Scientist: The starting design is an 86-residue minibinder against a DNA-binding XRE family transcriptional regulator from Curtobacterium.

Target: MASNSVYSLAQLGAALKTARLKRGQTQAAIADLAGVQRQWLVQLENGRLPNPSLQKVFAVVETLGLTLALADDDDGADVR

Starting design: MSEEELEEERLRRELAFEEAYSAADEIVRRDLVRELAPRIGRRRAAELVNAVLLQIDPDDFESAGSFEELVRELEREVRRILRRLQ

The predicted pose of the binder on its target:
């Protein structure tokens, strides 16, 4: 399974939407399971929430069966 | 029609509505931000329209008979809310 690098809330929202659609899941179903409002999820996916709650973001990520990982663009072997 | 086929059709309809609503949301946002920007600036117009759209329940628009009707009904509701805020 390929991972997606995200560098912004807009990219995160798009990645979550893509993942949800690949799994055939509706915004209503995911919002219900994650404990968020449907319109909140709509706006998250569209990159329109300037300061979304990280707890709510993680709930959506977990509900989709995804993992967020921190990756260092600088390989650990090339520490500056 | 089998139970599985009925569920697949319901899911297809829900996903189609989600895409239609997302597209309508974008059209309404762009139209209203453009309309408001001369009066209050683009940044404040975007903030206001986004806040109003956040209050709207997409489920209230599932009965729209066409995409054009969906856009029209959504814009009408956003304008109604905007008038009360002024």
């Amino acid at each position: 399974m390929a991972s997606n690098s995200v560098y912004s809330l807009a990219q995160l929202g798009a990645a979550l939407k893509t993942a949800r659609l690949k799994r055939g899941q509706t915004q209503a179903a995911i919002a219900d399971l994650a404990g968020v409002q449907r319109q909140w999820l709509v706006q998250l996916e569209n990159g329109r929430l300037p300061n979304p709650s990280l707890q709510k973001v993680f709930a959506v990520v977990e509900t989709l069966g995804l993992t967020l990982a921190l990756a260092d663009d600088d390989d650990g072997a090339d520490v500056r | 029609m089998s139970e599985e086929e009925l569920e697949e059709e319901r899911l297809r309809r829900e996903l189609a509505f989600e895409e239609a609503y997302s597209a309508a949301d974008e059209i309404v946002r762009r139209d209203l931000v453009r309309e408001l920007a001369p009066r209050i600036g683009r940044r404040r117009a975007a903030e206001l329209v986004n806040a109003v759209l956040l209050q709207i329940d997409p489920d209230d628009f599932e009965s729209a008979g066409s995409f054009e009707e969906l856009v029209r009904e959504l814009e009408r509701e956003v304008r109604r809310i905007l008038r009360r805020l002024q």

How does it sit?

Colleague: Every structure and binding outcome here is a computer prediction, not a measurement. The binder's first helix runs from target Thr26 to Arg48, placing acidic side chains against target Lys17, Arg20 and Arg48. Its second helix rests against target Gln39, Trp40, Gln43 and Leu49, and the following loop meets target Arg38.

Scientist: What does L11M do in the first round?

Colleague: Binder Leu11, in the first helix, grazes target Gly24 and Thr26. The variant ranks about level with the start, which remains the running best. Methionine is just as peripheral.

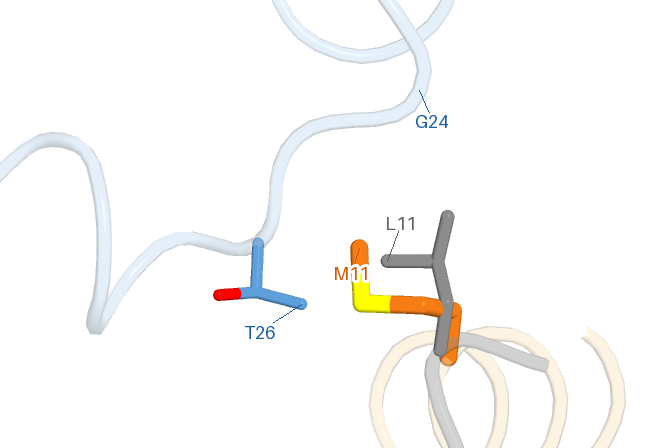
L11M beside target Gly24 and Thr26, with the old side chain gray, the new one orange and target residues blue. Throughout, dashed lines are the polar contacts of just the one model drawn; the text goes by what most predictions agree on, which may be fewer bonds.

Scientist: And L15Q, one turn along?

Colleague: Binder Leu15 lies against target Thr26. This mutation ranks worse. The variant cannot be placed reliably, but polar glutamine may be a poor substitute in a nonpolar contact.

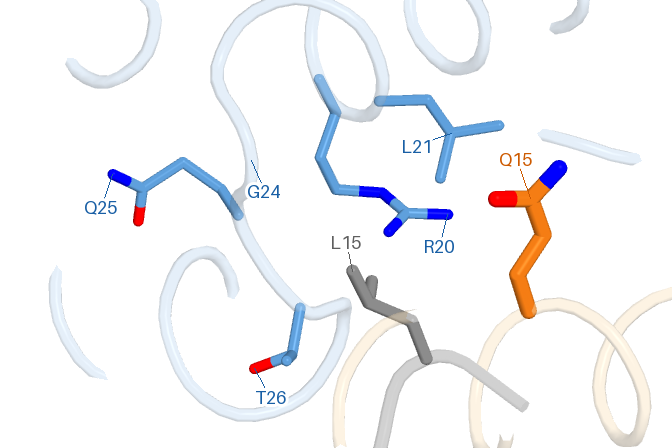
L15Q near target Leu21 and Thr26.

Scientist: What about E14L with E18R?

Colleague: Both first-helix glutamates touch target Thr26, and Glu18 also forms a salt bridge with target Arg20 and a hydrogen bond to the Gln27 backbone. The pair scores below the running best. Its pose is uncertain; arginine facing arginine could repel, though neither mutation is isolated.

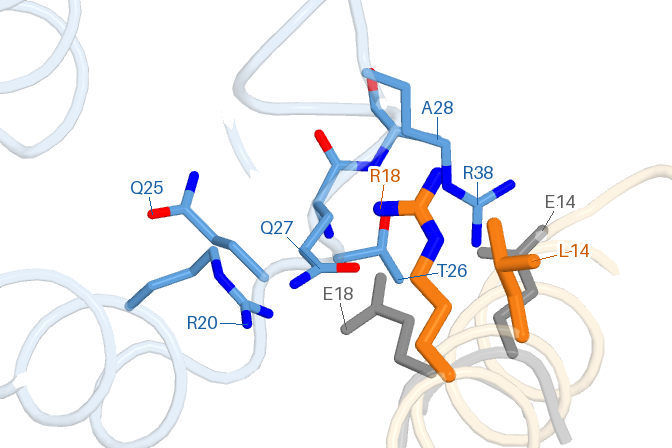
E14L and E18R laid onto the earlier pose, near target Arg20, Thr26 and Gln27.

Scientist: How do F17L and L54I fare?

Colleague: Binder Phe17 skims target Arg38, while Leu54, in the second helix, nestles among target Gln39, Trp40, Gln43 and Leu49. Predicted affinity is essentially unchanged, so neither is kept. Leu17 has no stable contact and Ile54 retains only Gln43. New links from binder Glu18 to the target Ala28 backbone and from binder Glu19 to target Arg20 may compensate.

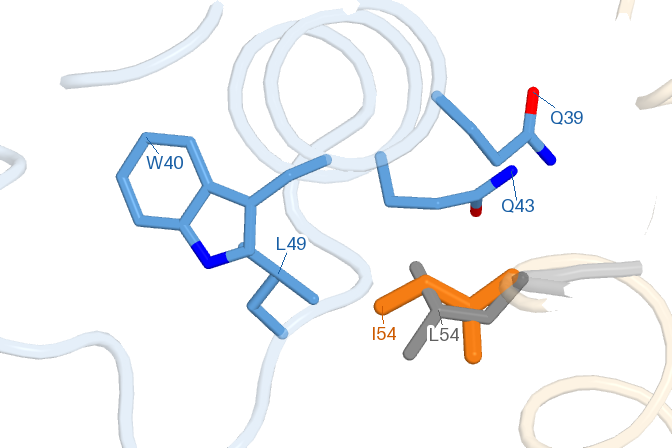
L54I with target Gln39, Trp40, Gln43 and Leu49.

Scientist: And Y21T with R29Q?

Colleague: On the first helix, Tyr21 brushes target Gln39, and Arg29 leans on target Arg48 despite their like charges. The variant underperforms in silico. No dependable pose explains why; losing either large side chain might outweigh any relief from repulsion.

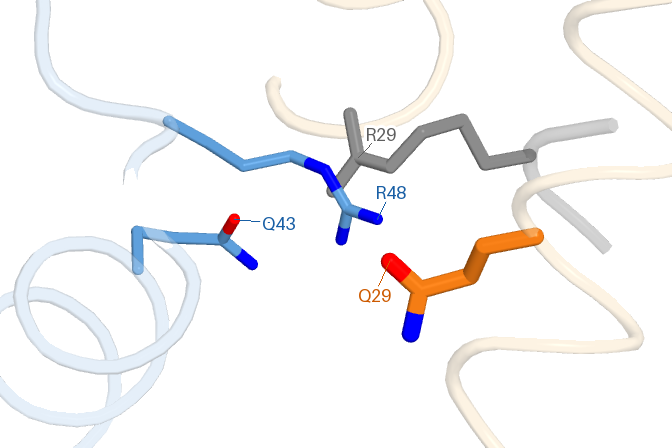
R29Q laid onto the earlier pose, near target Gln43 and Arg48.

Scientist: What if L15Q comes with D59E?

Colleague: Binder Leu15 contacts target Thr26, and Asp59, in the binder's loop, pairs with target Arg38. This combination is inferior by the score. Its placement is unclear, and since L15Q ranks worse alone, the longer acid need not be responsible.

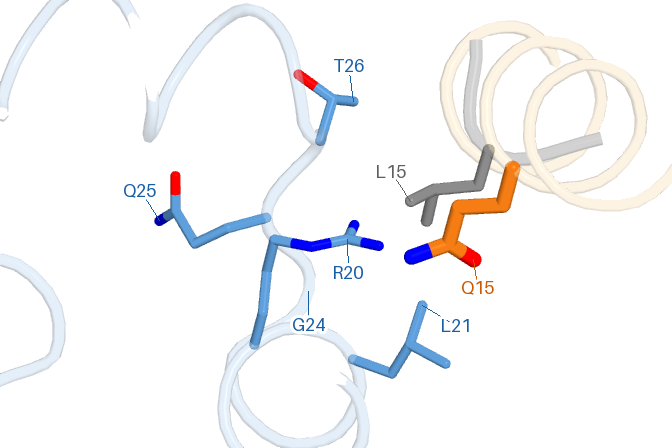
L15Q near target Gly24, Gln25 and Thr26.

Scientist: What happens with E14L and F17D?

Colleague: Binder Glu14 rests on target Thr26, and Phe17 only just reaches target Arg38. Predicted affinity decreases. There is no trustworthy pose to interpret. Both variants containing E14L fall behind, which suggests a cost without proving one.

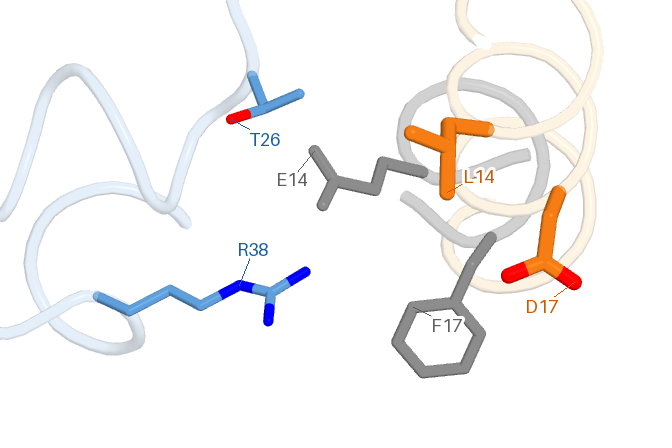
E14L and F17D laid onto the earlier pose, beside target Thr26 and Arg38.

Scientist: And E18K together with D59Y?

Colleague: Binder Glu18 and Asp59 form salt bridges with target Arg20 and Arg38, respectively. The variant ranks worse than the running best, still the start. Its geometry is unresolved, but removing acids and adding lysine probably suits this positive patch poorly.

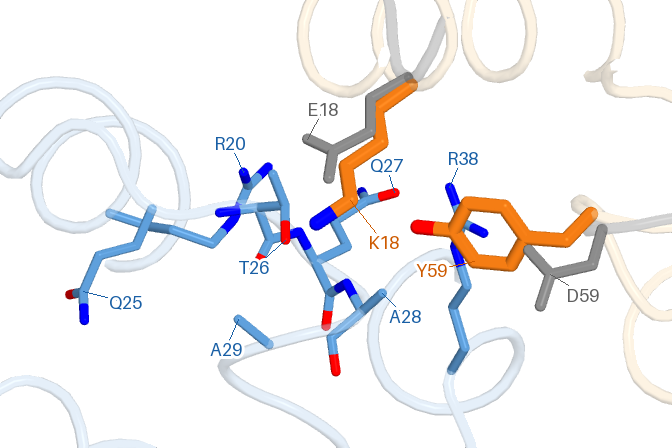
E18K and D59Y laid onto the earlier pose, near target Arg20, Gln27 and Arg38.

Scientist: What about E18D with I56M?

Colleague: Binder Glu18 engages target Arg20, Thr26 and Gln27, while the loop's Ile56 grazes target Gln39. This pair ranks better and becomes the running best. Asp18 gives up Thr26 but keeps Arg20 and Gln27 and adds a salt bridge to target Arg38. Binder Ser22 and Asp25 gain hydrogen bonds to target Gln27 and Asn46, respectively. Met56 stays marginal, so the shorter acid is the likelier cause, though it is not tested alone.

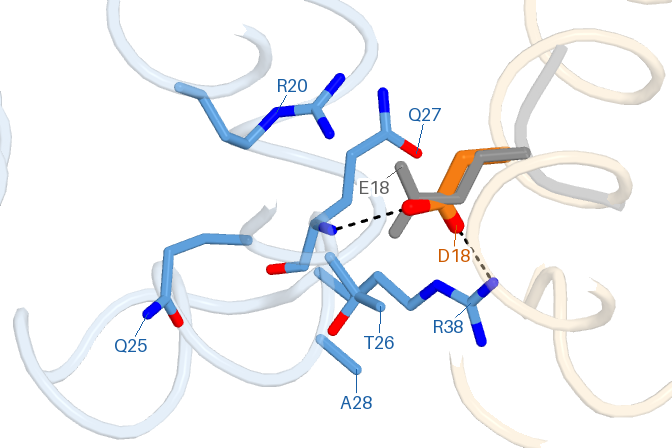
E18D among target Arg20, Gln27 and Arg38.

Scientist: What does P58A do to that design?

Colleague: Pro58, in the binder's loop, sits against target Arg38 and Gln39. The variant scores far below the running best. It has no reliable placement. Proline's ring probably supplies both contact surface and loop rigidity that alanine cannot.

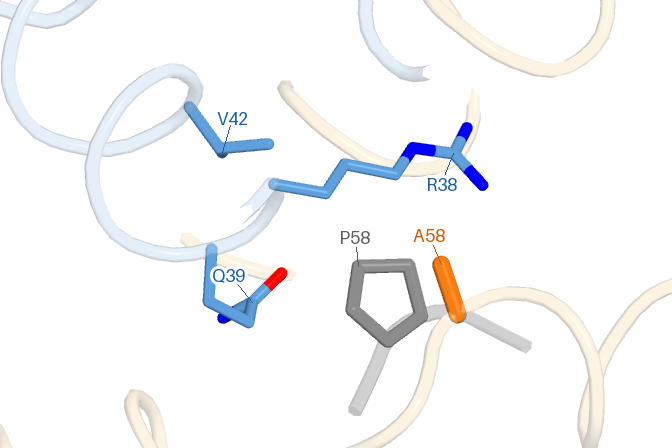
P58A beside target Arg38, Gln39 and Val42.

Scientist: And N50D?

Colleague: Binder Asn50, in the second helix, lies against target Arg48. Predicted affinity increases greatly, making this the running best. Asp50 keeps that contact, adding a salt bridge to Arg48 and a backbone hydrogen bond with target Gln43. Binder Tyr21 now hydrogen-bonds to target Gln39, while binder Asp25 loses its bond to target Gln43 and meets Val42. Placing a negative charge beside arginine with almost no change of shape plausibly drives the gain.

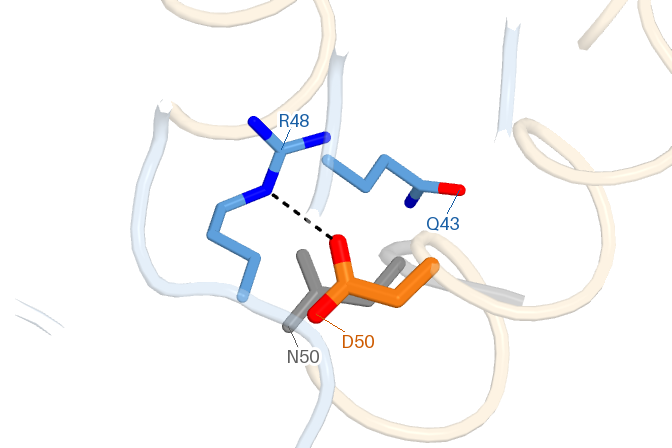
N50D with target Gln43 and Arg48.

Scientist: How about L11M with S22V?

Colleague: Binder Leu11 skims target Gly24 and Thr26, and Ser22, on the same helix, hydrogen-bonds to target Gln27. The variant ranks far worse. Its pose is uncertain. L11M alone is neutral in the starting design, so suspicion falls on valine, which is bulkier than serine and lacks its hydroxyl.

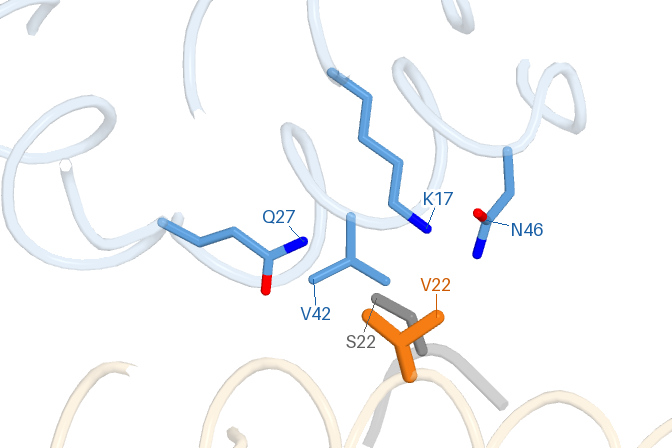
S22V near target Gln27, Val42 and Asn46.

Scientist: What of D18E with P58D?

Colleague: Binder Asp18 bridges target Arg20 and Arg38, and Pro58 contacts target Arg38 and Gln39. The pair is far inferior by the score. Yet Glu18 keeps those bridges, and Asp58 adds its own to Arg38 while leaving Gln39. Binder Tyr21 loses its Gln39 hydrogen bond and its contact with target Val42, and binder Phe17 loses packing against Arg38. Given P58A, losing proline is a plausible cause, though the longer acid may contribute.

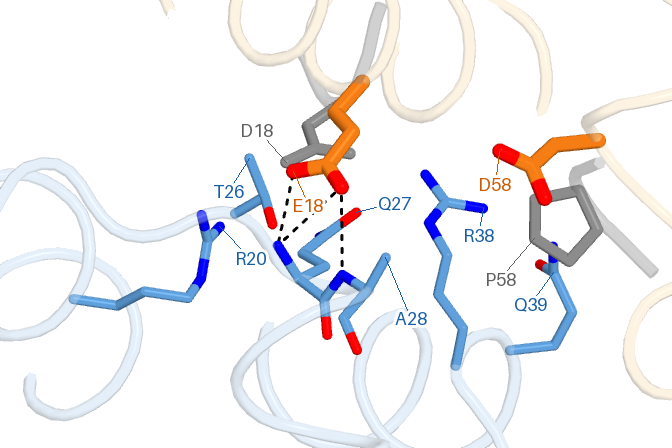
D18E and P58D near target Arg20, Arg38 and Gln39.

Scientist: And the round with L15V?

Colleague: Binder Leu15 still rests on target Thr26. Predicted affinity decreases sharply. Valine makes only glancing contact with target Leu21, Gly24, Gln25 and Thr26, suggesting that this position needs leucine's reach as well as its nonpolar character.

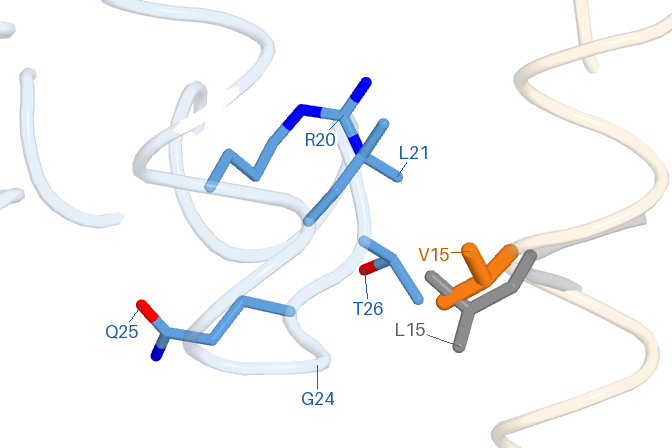
L15V with target Leu21, Gly24, Gln25 and Thr26.

Scientist: What do Y21D and R29E give?

Colleague: Binder Tyr21 hydrogen-bonds to target Gln39 and covers Val42, while binder Arg29 adjoins target Arg48. The variant underperforms badly in silico. No clear pose emerges. An acid near Arg48 looks attractive, so losing the aromatic ring may be the cost, but these positions only change together.

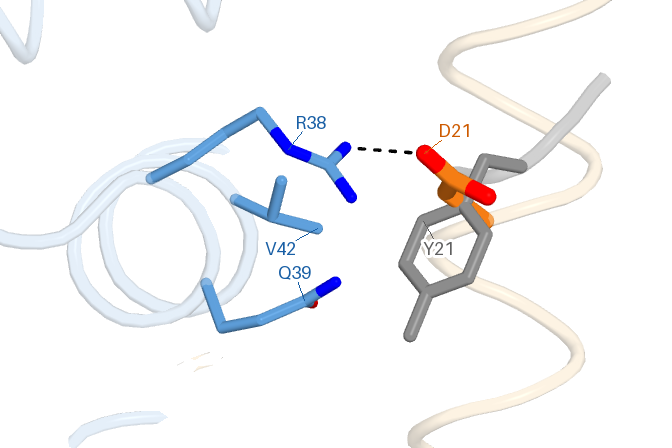
Y21D near target Arg38, Gln39 and Val42.

Scientist: And D25N with L53I?

Colleague: Asp25, on the binder's first helix, hydrogen-bonds to target Gln39 and Asn46, touches Val42 and pairs with Arg48. Leu53, on its second, bonds to Gln39 through its backbone. The variant scores above the running best and replaces it. Asn25 keeps only the Gln39 bond, while Ile53 keeps its own and adds packing against target Gln43. Binder Glu26 settles against Arg48, but binder Asp50 loses its salt bridge and its bond to Gln43. Better packing might offset the polar losses, though the contacts do not clearly explain the gain.

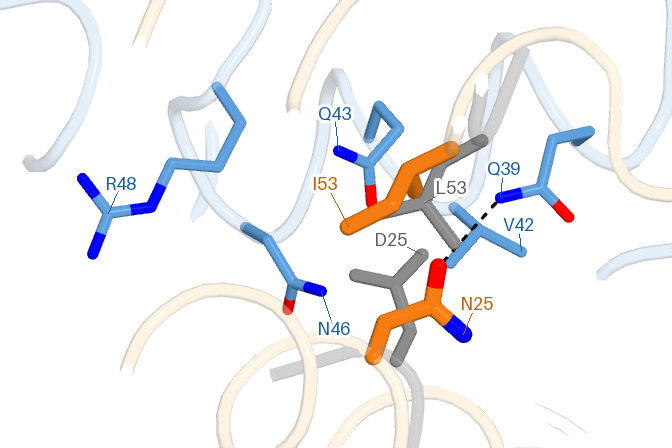
D25N and L53I with target Gln39, Gln43, Asn46 and Arg48.

Scientist: What about D18S with M56Q?

Colleague: Binder Asp18 holds target Arg20, Arg38 and Gln27, while Met56 brushes target Gln39. This pair ranks worse. Ser18 keeps Gln27 but loses the salt bridges, and Gln56 remains marginal. The missing charge is the likely cost, even though binder Glu19 picks up Arg20 and binder Leu15 gains target Gly24 and Gln25.

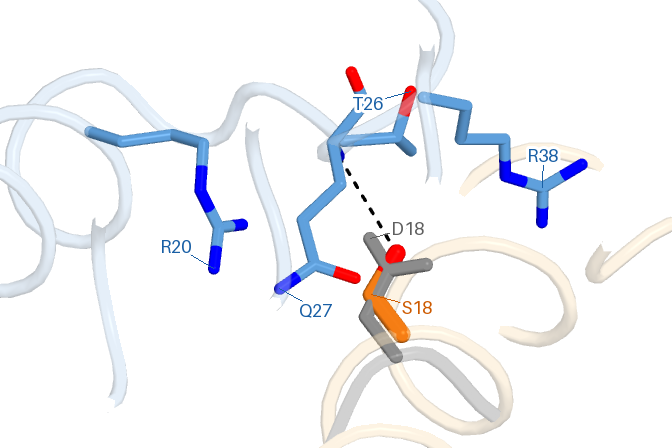
D18S among target Arg20, Gln27 and Arg38.

Scientist: Which design is best overall?

Colleague: The one carrying E18D, D25N, N50D, L53I and I56M. It ranks far better than the start, with a confidently predicted interface.

Final design: MSEEELEEERLRRELAFDEAYSAANEIVRRDLVRELAPRIGRRRAAELVDAVILQMDPDDFESAGSFEELVRELEREVRRILRRLQ

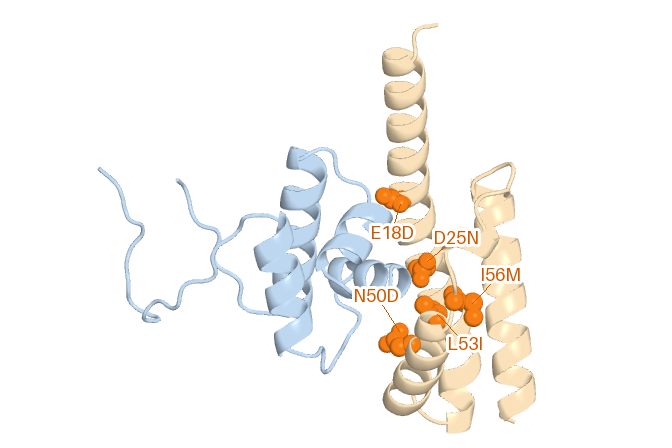
The final complex, with the target pale blue, the binder pale orange and side chains that differ from the start as orange spheres.

Scientist: So what does this target want from a binder?

Colleague: The predictions favor acids facing its basic residues: binder Asp18 between target Arg20 and Arg38, Glu19 at target Lys17, Asp59 and Glu62 at target Arg38, and Glu26 and Asp50 near target Arg48. Aspartate at 50 is the one gain isolated by a single mutation, although its salt bridge does not persist.

They also favor close packing and neutral hydrogen bonds. On the binder, that means a full-length leucine at 15, tyrosine at 21, a small hydroxyl at 22, asparagine at 25 together with isoleucine at 53, leucine or a similar nonpolar residue at 54, and proline at 58. They argue against a shorter or polar residue at 15 and against replacing the proline. With less certainty, since the mutations come in pairs, they disfavor a neutral or positive residue at 18, valine at 22, and replacing Tyr21 and Arg29 together.